The target is an HTH marR-type domain-containing protein from Alphaproteobacteria.

Target sequence: MSNGSAFRNAVLSGTFTYTPRPDPVPADLRMSWGLAVLLLALLYSKGKKSNFQKLQFLAHSVRLPEGREEVRGLLAGQYRPSEVSVRVEPSLNRAVSLAYGLKLVKIERGVSVTLTDSGKTTAEAIAKAGDLLEEELKFLREVAPRVTDILMKRVWRLEDLI

Starting minibinder sequence: NLFDEIRAGYRRYRRYDRRGAGSLTEEELEEALDLLDDIYFFLRFMFPPDDDYEEESREILRDLRRSRPELERAYRRHQRRRRQ

Here is the predicted structure of the unmutated complex.
């Protein structure tokens, strides 16, 4: 995926200093896309905060053009939430851990994921460099503010899984 | 670390659960259920296996599964009273 590779370089050169080191700390480069999606989803969410269910929904939905169009249709009332297929994205799981360790996000009240000041600065830099993630950025800007907790209950149906 | 944040959320949930579902207001029941669902989602689907936390995570998941039906029944009783 060419966007992932180019984006990876932009993210690593943005907030992080490239330092030649014996340890390959920046070598897990598949995480760059997950981190960008996480930070952009938060940037465009109300109050720059979200929860795990919303973030996983957005990460899954943004990945492919078909998923993006399915969610646009869902929000336009063309589908019932039960008709939407969702999956947990492992790259987002790793991105949450990384962003937390880098202090780009904080976890409030045990469950709320919120951008820190440095997280906001990083997210804005990613958005400004947006030619590498144009369709994903457009989708997240449009959709993230419209995802509600009620919608998440209907999509994930945790009461049926618990 | 991240698991410590989840522990803090679980402790908040436990303060509600220890009071008993029958003693909670509709608003408190809604918050307790939301906390329960968020903690469950993270531990079940997002938390990687880790020897240091595996047993505690499983115990929390088991407790949340046991508790949810009682909390939900109490919440629905409040909703029915409001409609009546």
């Amino acid at each position: 995926m060419s966007n992932g590779s180019a984006f990876r370089n932009a993210v690593l050169s943005g907030t992080f200093t490239y330092t030649p080191r014996p340890d390959p700390v920046p070598a897990d480069l598949r995480m760059s896309w997950g981190l960008a999606v996480l930070l952009l989803a938060l940037l465009y969410s109300k109050g720059k905060k979200s929860n795990f269910q919303k973030l996983q929904f957005l990460a899954h939905s943004v990945r492919l053009p078909e998923g993006r169009e399915e969610v646009r249709g869902l929000l336009a009332g063309q589908y019932r939430p039960s008709e939407v297929s969702v999956r947990v994205e492992p790259s987002l799981n790793r991105a949450v851990s990384l962003a937390y360790g880098l202090k780009l996000v904080k976890i409030e009240r045990g469950v709320s994921v919120t951008l820190t000041d440095s997280g906001k600065t990083t997210a804005e830099a990613i958005a400004k460099a947006g030619d590498l993630l144009e369709e994903e950025l457009k989708f997240l800007r449009e959709v993230a503010p419209r995802v509600t907790d009620i919608l998440m209950k209907r999509v994930w149906r945790l009461e049926d899984l618990i | 670390n991240l698991f410590d944040e989840i522990r803090a959320g679980y402790r908040r949930y436990r303060r509600y659960d220890r009071r008993g579902a029958g003693s909670l207001t509709e608003e408190e029941l809604e918050e307790a259920l939301d906390l329960l669902d968020d903690i469950y989602f993270f531990l079940r689907f997002m938390f990687p296996p880790d020897d240091d936390y595996e047993e505690e995570s499983r115990e929390i998941l088991r407790d949340l599964r046991r508790s949810r039906p009682e909390l939900e029944r109490a919440y629905r009783r409040h909703q029915r009273r409001r409609r009546q």

All structures and binding outcomes here are computed predictions, and none has been checked by experiment.

## Design 1: Position 37

A quick pass on Asp37→Gln predicted much weaker binding than for the starting design, the first reference. Asp37, in the binder's second helix, had rested against target Leu158. With the longer, neutral glutamine, the binder had no reliable placement on the target. That contact alone does not explain so large a loss, and the reference stayed.

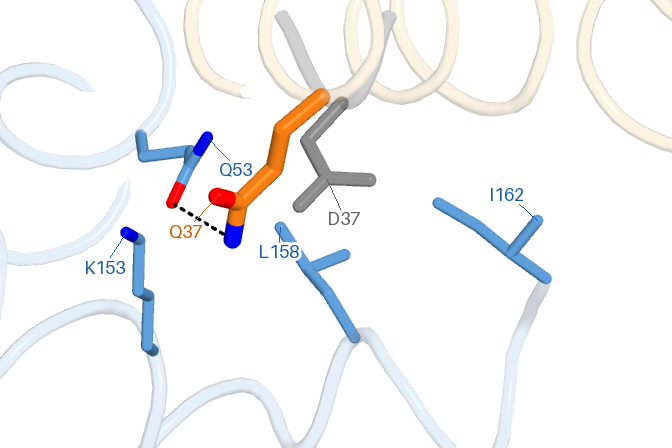
Asp37→Gln, with the old side chain in gray, the new one in orange, and target Gln53, Lys153, Leu158 and Ile162 in blue. Each close-up shows one of several predicted models, with close polar atoms joined by dashes; a bond that most other predictions lack is treated as absent in the text.

## Design 2: Positions 2, 5, 34 and 39

The predicted effect of Leu2→Tyr + Glu5→Arg + Asp34→Glu + Ile39→Trp on binding was strongly detrimental. In the binder's first helix, Leu2 and Glu5 had lain against target Tyr100 and Ile107. In the second, Asp34 had formed a salt bridge with target Lys153, and Ile39 had grazed Val111. No convincing complex emerged, perhaps because of added bulk or the reversed charge.

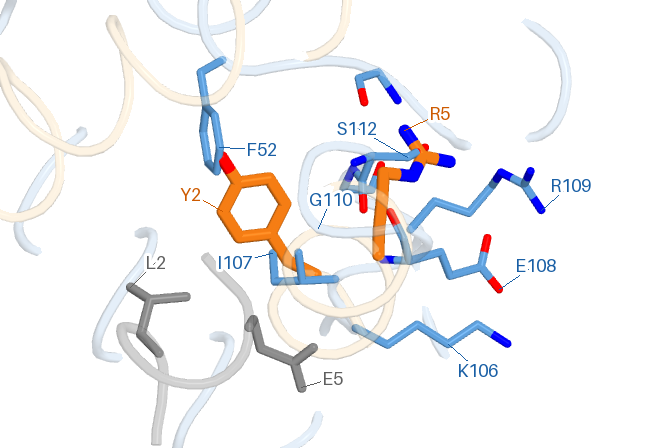
Leu2→Tyr + Glu5→Arg overlaid on the reference pose, near target Phe52, Ile107 and Arg109.

## Design 3: Positions 34 and 41

The Asp34→Ser + Phe41→Leu variant showed far poorer predicted binding and could not be placed with confidence. Serine removed the charge that had paired with target Lys153. Leucine replaced a ring nestled among target Phe52, Gln53, Gln56, Trp156 and Leu158. This design could not separate the two effects.

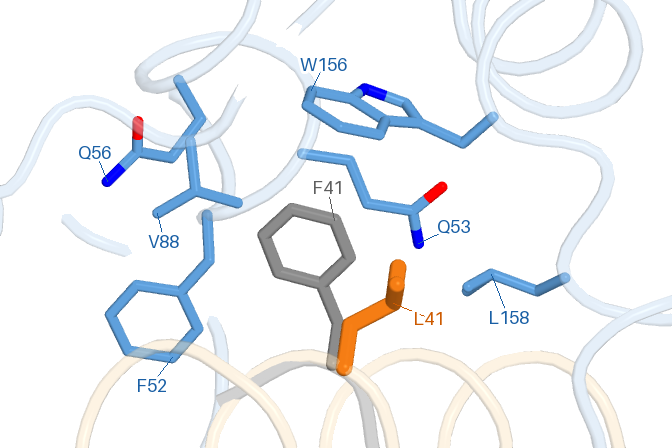
Phe41→Leu overlaid on the reference pose, among target Phe52, Gln53, Gln56 and Trp156.

## Design 4: Positions 5 and 42

Glu5→Asp + Phe42→Tyr seemed to help predicted binding, and this design became the reference. The shorter Asp5 kept the hydrogen bond to target Tyr100 and still touched both Tyr100 and Ile107. Binder Tyr42 met target Phe52, as phenylalanine had. With the partners unchanged, the contacts reveal neither why the pair helped nor which mutation mattered.

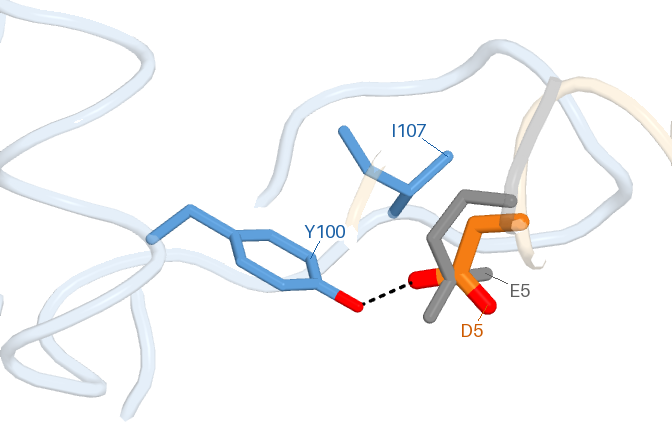
Glu5→Asp beside target Tyr100 and Ile107.

## Design 5: Positions 12, 34, 41 and 46

The effect of Arg12→Asn + Asp34→Tyr + Phe41→Met + Met46→Gln on modelled binding was severely detrimental, leaving no dependable complex. Binder Arg12 had hydrogen-bonded to the backbone of target Arg109, and Asp34 had paired with target Lys153. Binder Phe41 and Met46 had both covered target Phe52 and Gln56. Losing an acid while making that patch more polar may have contributed.

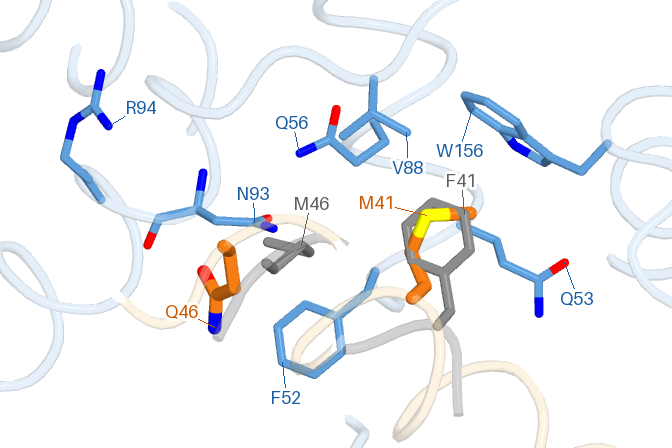
Phe41→Met + Met46→Gln near target Phe52, Gln56, Asn93 and Trp156.

## Design 6: Position 12

The Arg12→Glu variant showed poorer predicted binding. An acid near target Arg109 looks attractive on paper, but Glu12 found no lasting partner, whereas arginine had leaned on Arg109 and bonded to its backbone. New contacts from binder Asp5 and Ile6 to target Gly110 did not compensate. Reach may matter more here than opposite charge.

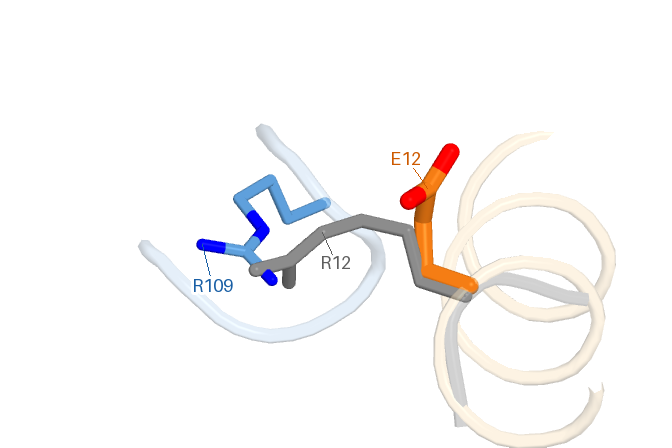
Arg12→Glu beside target Arg109.

## Design 7: Positions 2, 9, 12 and 65

A quick pass on Leu2→Ile + Gly9→Leu + Arg12→Met + Arg65→Ser predicted a large loss of binding, with no trustworthy placement. Binder Leu2 had contacted target Tyr100 and Ile107, while binder Arg12 and Arg65 had reached target Arg109 and Ile162, respectively. Binder Gly9 had just brushed target Gly110, so leucine may have crowded that loop, though it was not tested alone.

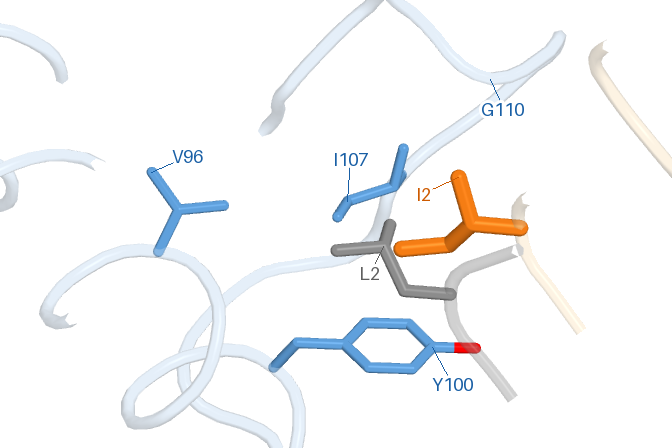
Leu2→Ile near target Val96, Tyr100, Ile107 and Gly110.

## Design 8: Position 68

The computed effect of Arg68→Phe on binding was strongly detrimental. Arg68, in the binder's third helix, had lain along target Glu159 and Ile162, and the variant had no clear binding pose. A flexible, positively tipped chain plausibly suits this mix of acidic and nonpolar neighbors better than a rigid, uncharged ring.

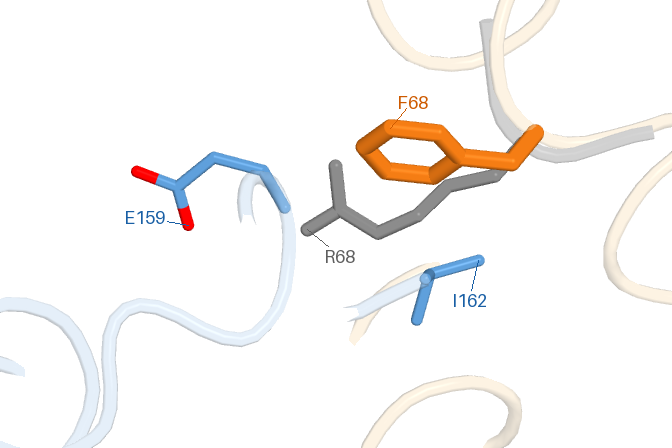
Arg68→Phe overlaid on the reference pose, beside target Glu159 and Ile162.

## Design 9: Positions 1 and 38

The Asn1→Ser + Asp38→Asn variant showed better predicted binding and became the reference. Ser1 kept a hydrogen bond to target Tyr100 through its own backbone. Binder Asn38 traded aspartate's hydrogen bond to target Gln53 for one to the Phe52 backbone, added contact with Asn51 and stayed against Val111. An amide can donate hydrogen bonds as well as accept them, which may suit this spot, although Ser1 could share the credit.

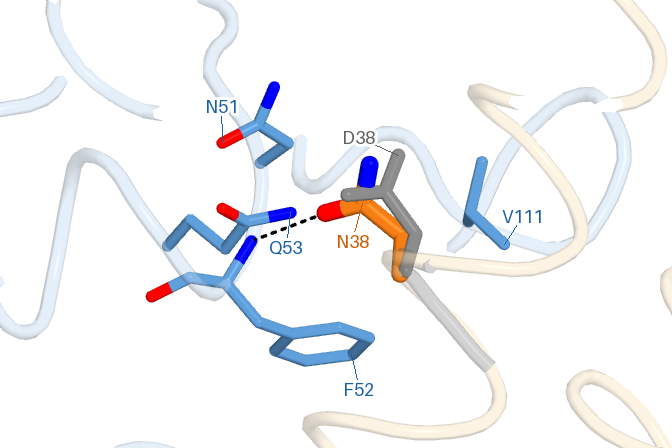
Asp38→Asn among target Asn51, Phe52, Gln53 and Val111.

## Design 10: Positions 34 and 68

Asp34→Glu + Arg68→Lys seemed to hurt predicted binding badly, despite preserving both charges. Binder Glu34 lost the salt bridge to target Lys153 but remained near the like-charged Asp149. Binder Lys68 held on to target Ile162 but lost Glu159. A new hydrogen bond from the binder's Asp37 backbone to target Gln53 did not rescue the design. Side-chain geometry appeared to matter at one or both sites.

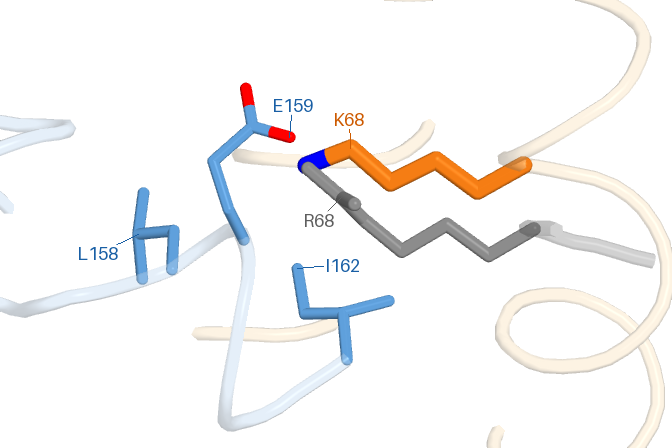
Arg68→Lys near target Leu158, Glu159 and Ile162.

## Design 11: Position 41

The effect of Phe41→Leu on predicted binding was favorable, making this the new reference. Leucine gave up target Gln56 but kept Phe52, Gln53 and Trp156. Meanwhile, binder Asn38 gained hydrogen bonds to both the backbone and side chain of target Gln53, perhaps because the smaller leucine let it settle closer. In hindsight, the loss in design 3 may have come from Asp34→Ser, or from an earlier sequence that lacked Asn38.

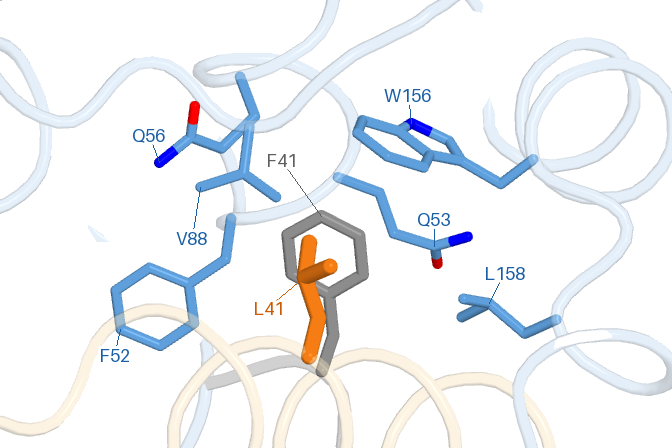
Phe41→Leu among target Phe52, Gln53, Gln56 and Trp156.

## Design 12: Position 37

The Asp37→Gly variant showed far poorer modelled binding, with no credible complex. Glycine removed the side chain that had touched target Leu158. It also tends to loosen helices, but helix-friendly glutamine had fared badly too, suggesting that something about aspartate itself mattered.

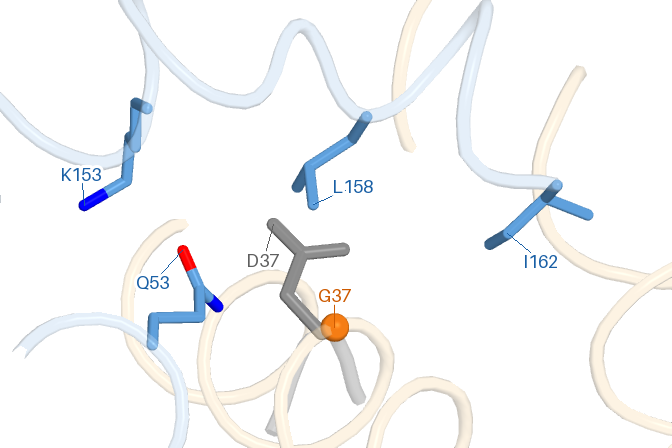
Asp37→Gly near target Gln53, Lys153, Leu158 and Ile162.

## Design 13: Positions 41 and 46

A quick pass on Leu41→Phe + Met46→Tyr predicted much weaker binding. Binder Tyr46 kept methionine's partners, added target Leu92 and Val96, and hydrogen-bonded to the Phe52 backbone. Binder Phe41 regained target Gln56. However, binder Asn38 lost its whole grip on target Gln53. The larger rings may have bought extra contact at the expense of more valuable hydrogen bonds.

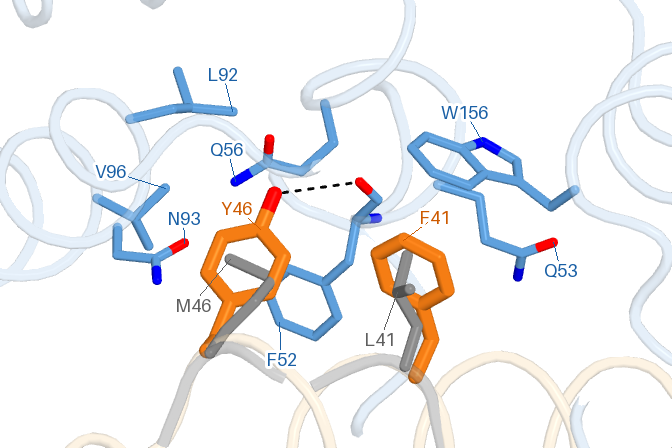
Leu41→Phe + Met46→Tyr among target Phe52, Gln53, Gln56, Leu92 and Val96.

## Design 14: Positions 12 and 45

The predicted effect of Arg12→Thr + Phe45→Tyr on binding was detrimental. Threonine removed a positive charge near target Arg109 but made no stable contact of its own. Binder Tyr45 stayed against target Val88, yet its backbone lost the hydrogen bond to Asn93. Binder Glu72 also came near the like-charged target Glu159. Either mutation could have been responsible.

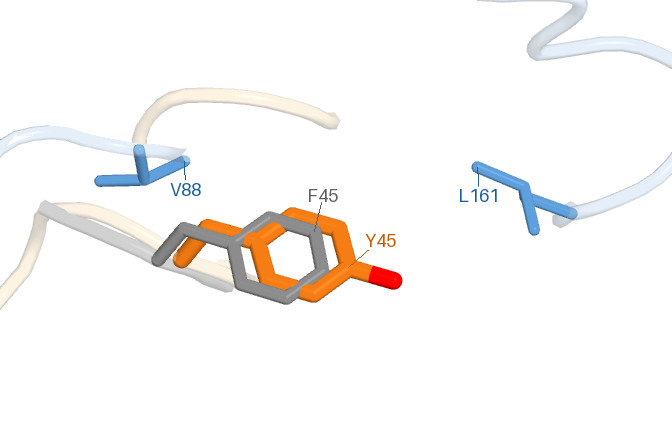
Phe45→Tyr beside target Val88 and Leu161.

## Design 15: Position 37

The Asp37→Pro variant showed much poorer predicted binding and no reliable pose. Besides replacing the side chain next to target Leu158, proline cannot donate the backbone hydrogen bond that a helix relies on. Distortion is plausible, but the loss of aspartate is what this design shared with the glutamine and glycine variants.

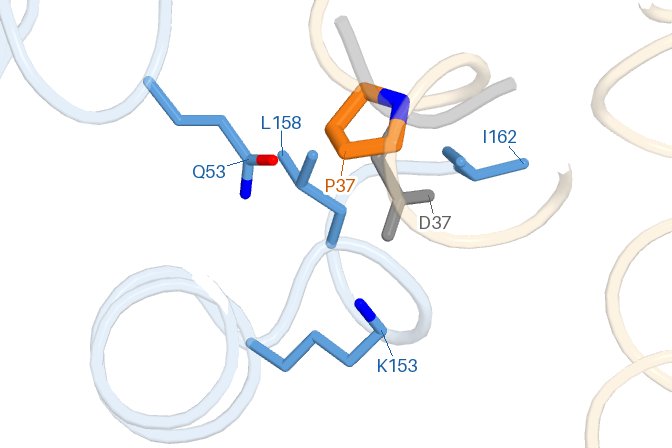
Asp37→Pro overlaid on the reference pose, near target Gln53, Lys153, Leu158 and Ile162.

## Design 16: Position 6

Ile6→Val seemed to hurt computed binding sharply. One carbon shorter, valine no longer reached target Phe52 and only skimmed Gly110. Binder Asp5 stopped nestling against target Tyr100, and the backbone hydrogen bond to target Asn93 passed from binder Phe45 to Met46. These changes suggest that a small gap shifted the wider interface.

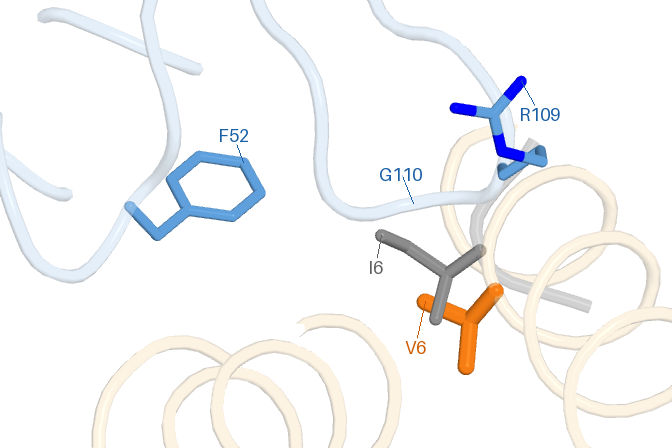
Ile6→Val near target Phe52, Arg109 and Gly110.

## Design 17: Positions 6 and 37

The effect of Ile6→Val + Asp37→Gly on predicted binding was strongly detrimental. The pair trimmed the side chains that had met target Phe52 and Leu158. Each mutation had been costly alone, and together they left the binder's placement uncertain.

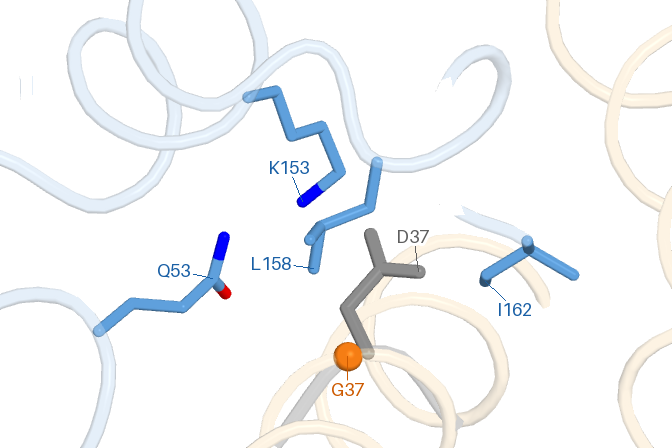
Asp37→Gly overlaid on the reference pose, near target Gln53, Lys153, Leu158 and Ile162.

## Design 18: Positions 6, 40, 45 and 47

The Ile6→Val + Tyr40→Phe + Phe45→Tyr + Phe47→Ala variant showed better predicted binding and became the reference. This time binder Val6 did reach target Phe52. Binder Phe40 added target Leu161 to its contact with Ile162. Binder Tyr45 kept target Val88 and the bond to Asn93, while also touching Leu161 and hydrogen-bonding to its backbone. Binder position 47, in a loop, had no persistent target contact before or after.

Val6 and Tyr45 had both appeared in losing designs, so their value seems to depend on their surroundings. A closer fit around target Leu161 may explain the gain, but no single mutation can claim it.

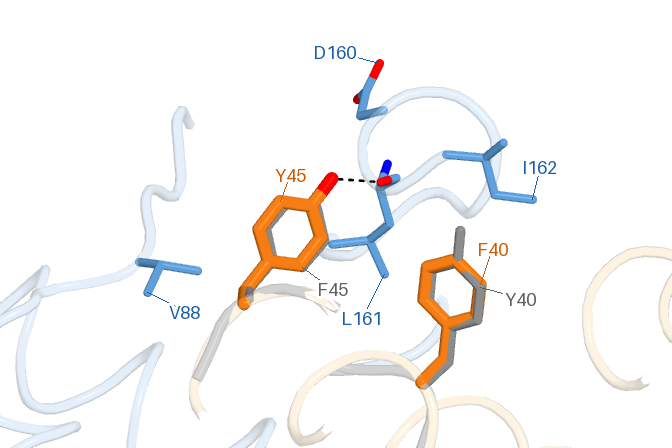
Tyr40→Phe + Phe45→Tyr near target Val88, Asp160, Leu161 and Ile162.

## The resulting binder

Design 18 was the best overall, with a confidently modelled interface and far better predicted binding than the start. It carried Asn1→Ser + Glu5→Asp + Ile6→Val + Asp38→Asn + Tyr40→Phe + Phe41→Leu + Phe42→Tyr + Phe45→Tyr + Phe47→Ala.

Final sequence: SLFDDVRAGYRRYRRYDRRGAGSLTEEELEEALDLLDNIFLYLRYMAPPDDDYEEESREILRDLRRSRPELERAYRRHQRRRRQ

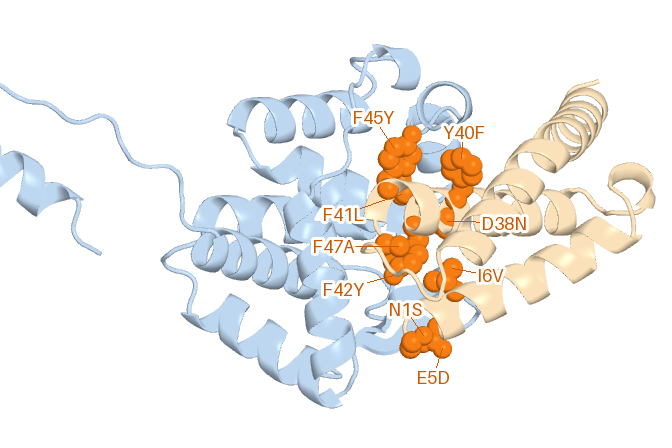
The final complex, with the target in pale blue, the binder in pale orange and side chains that differ from the start as orange spheres.

## What this target wants

The predictions favor a snug, largely nonpolar cover for target Phe52, supplied by binder Val6, Leu41, Tyr42 and Met46. Beside it, they favor an amide at binder position 38 that bonds to the backbone of target Phe52 and Gln53, with leucine preferred over phenylalanine at binder position 41.

On one flank, the favored design sets an aliphatic Leu2 and a short, acidic Asp5 against target Tyr100 and Ile107, with a long Arg12 reaching target Arg109. On the other, aromatic rings at binder positions 40 and 45 meet target Leu161, and binder Asp34 pairs with target Lys153.

The predictions favor keeping binder Asp37 and Arg68, even though the contacts leave Asp37's importance unexplained. Every design that changed binder Asp34 also fared much worse, although it never changed alone. They argue against glutamate at binder position 12, large rings at both 41 and 46, and shortening position 6 on its own.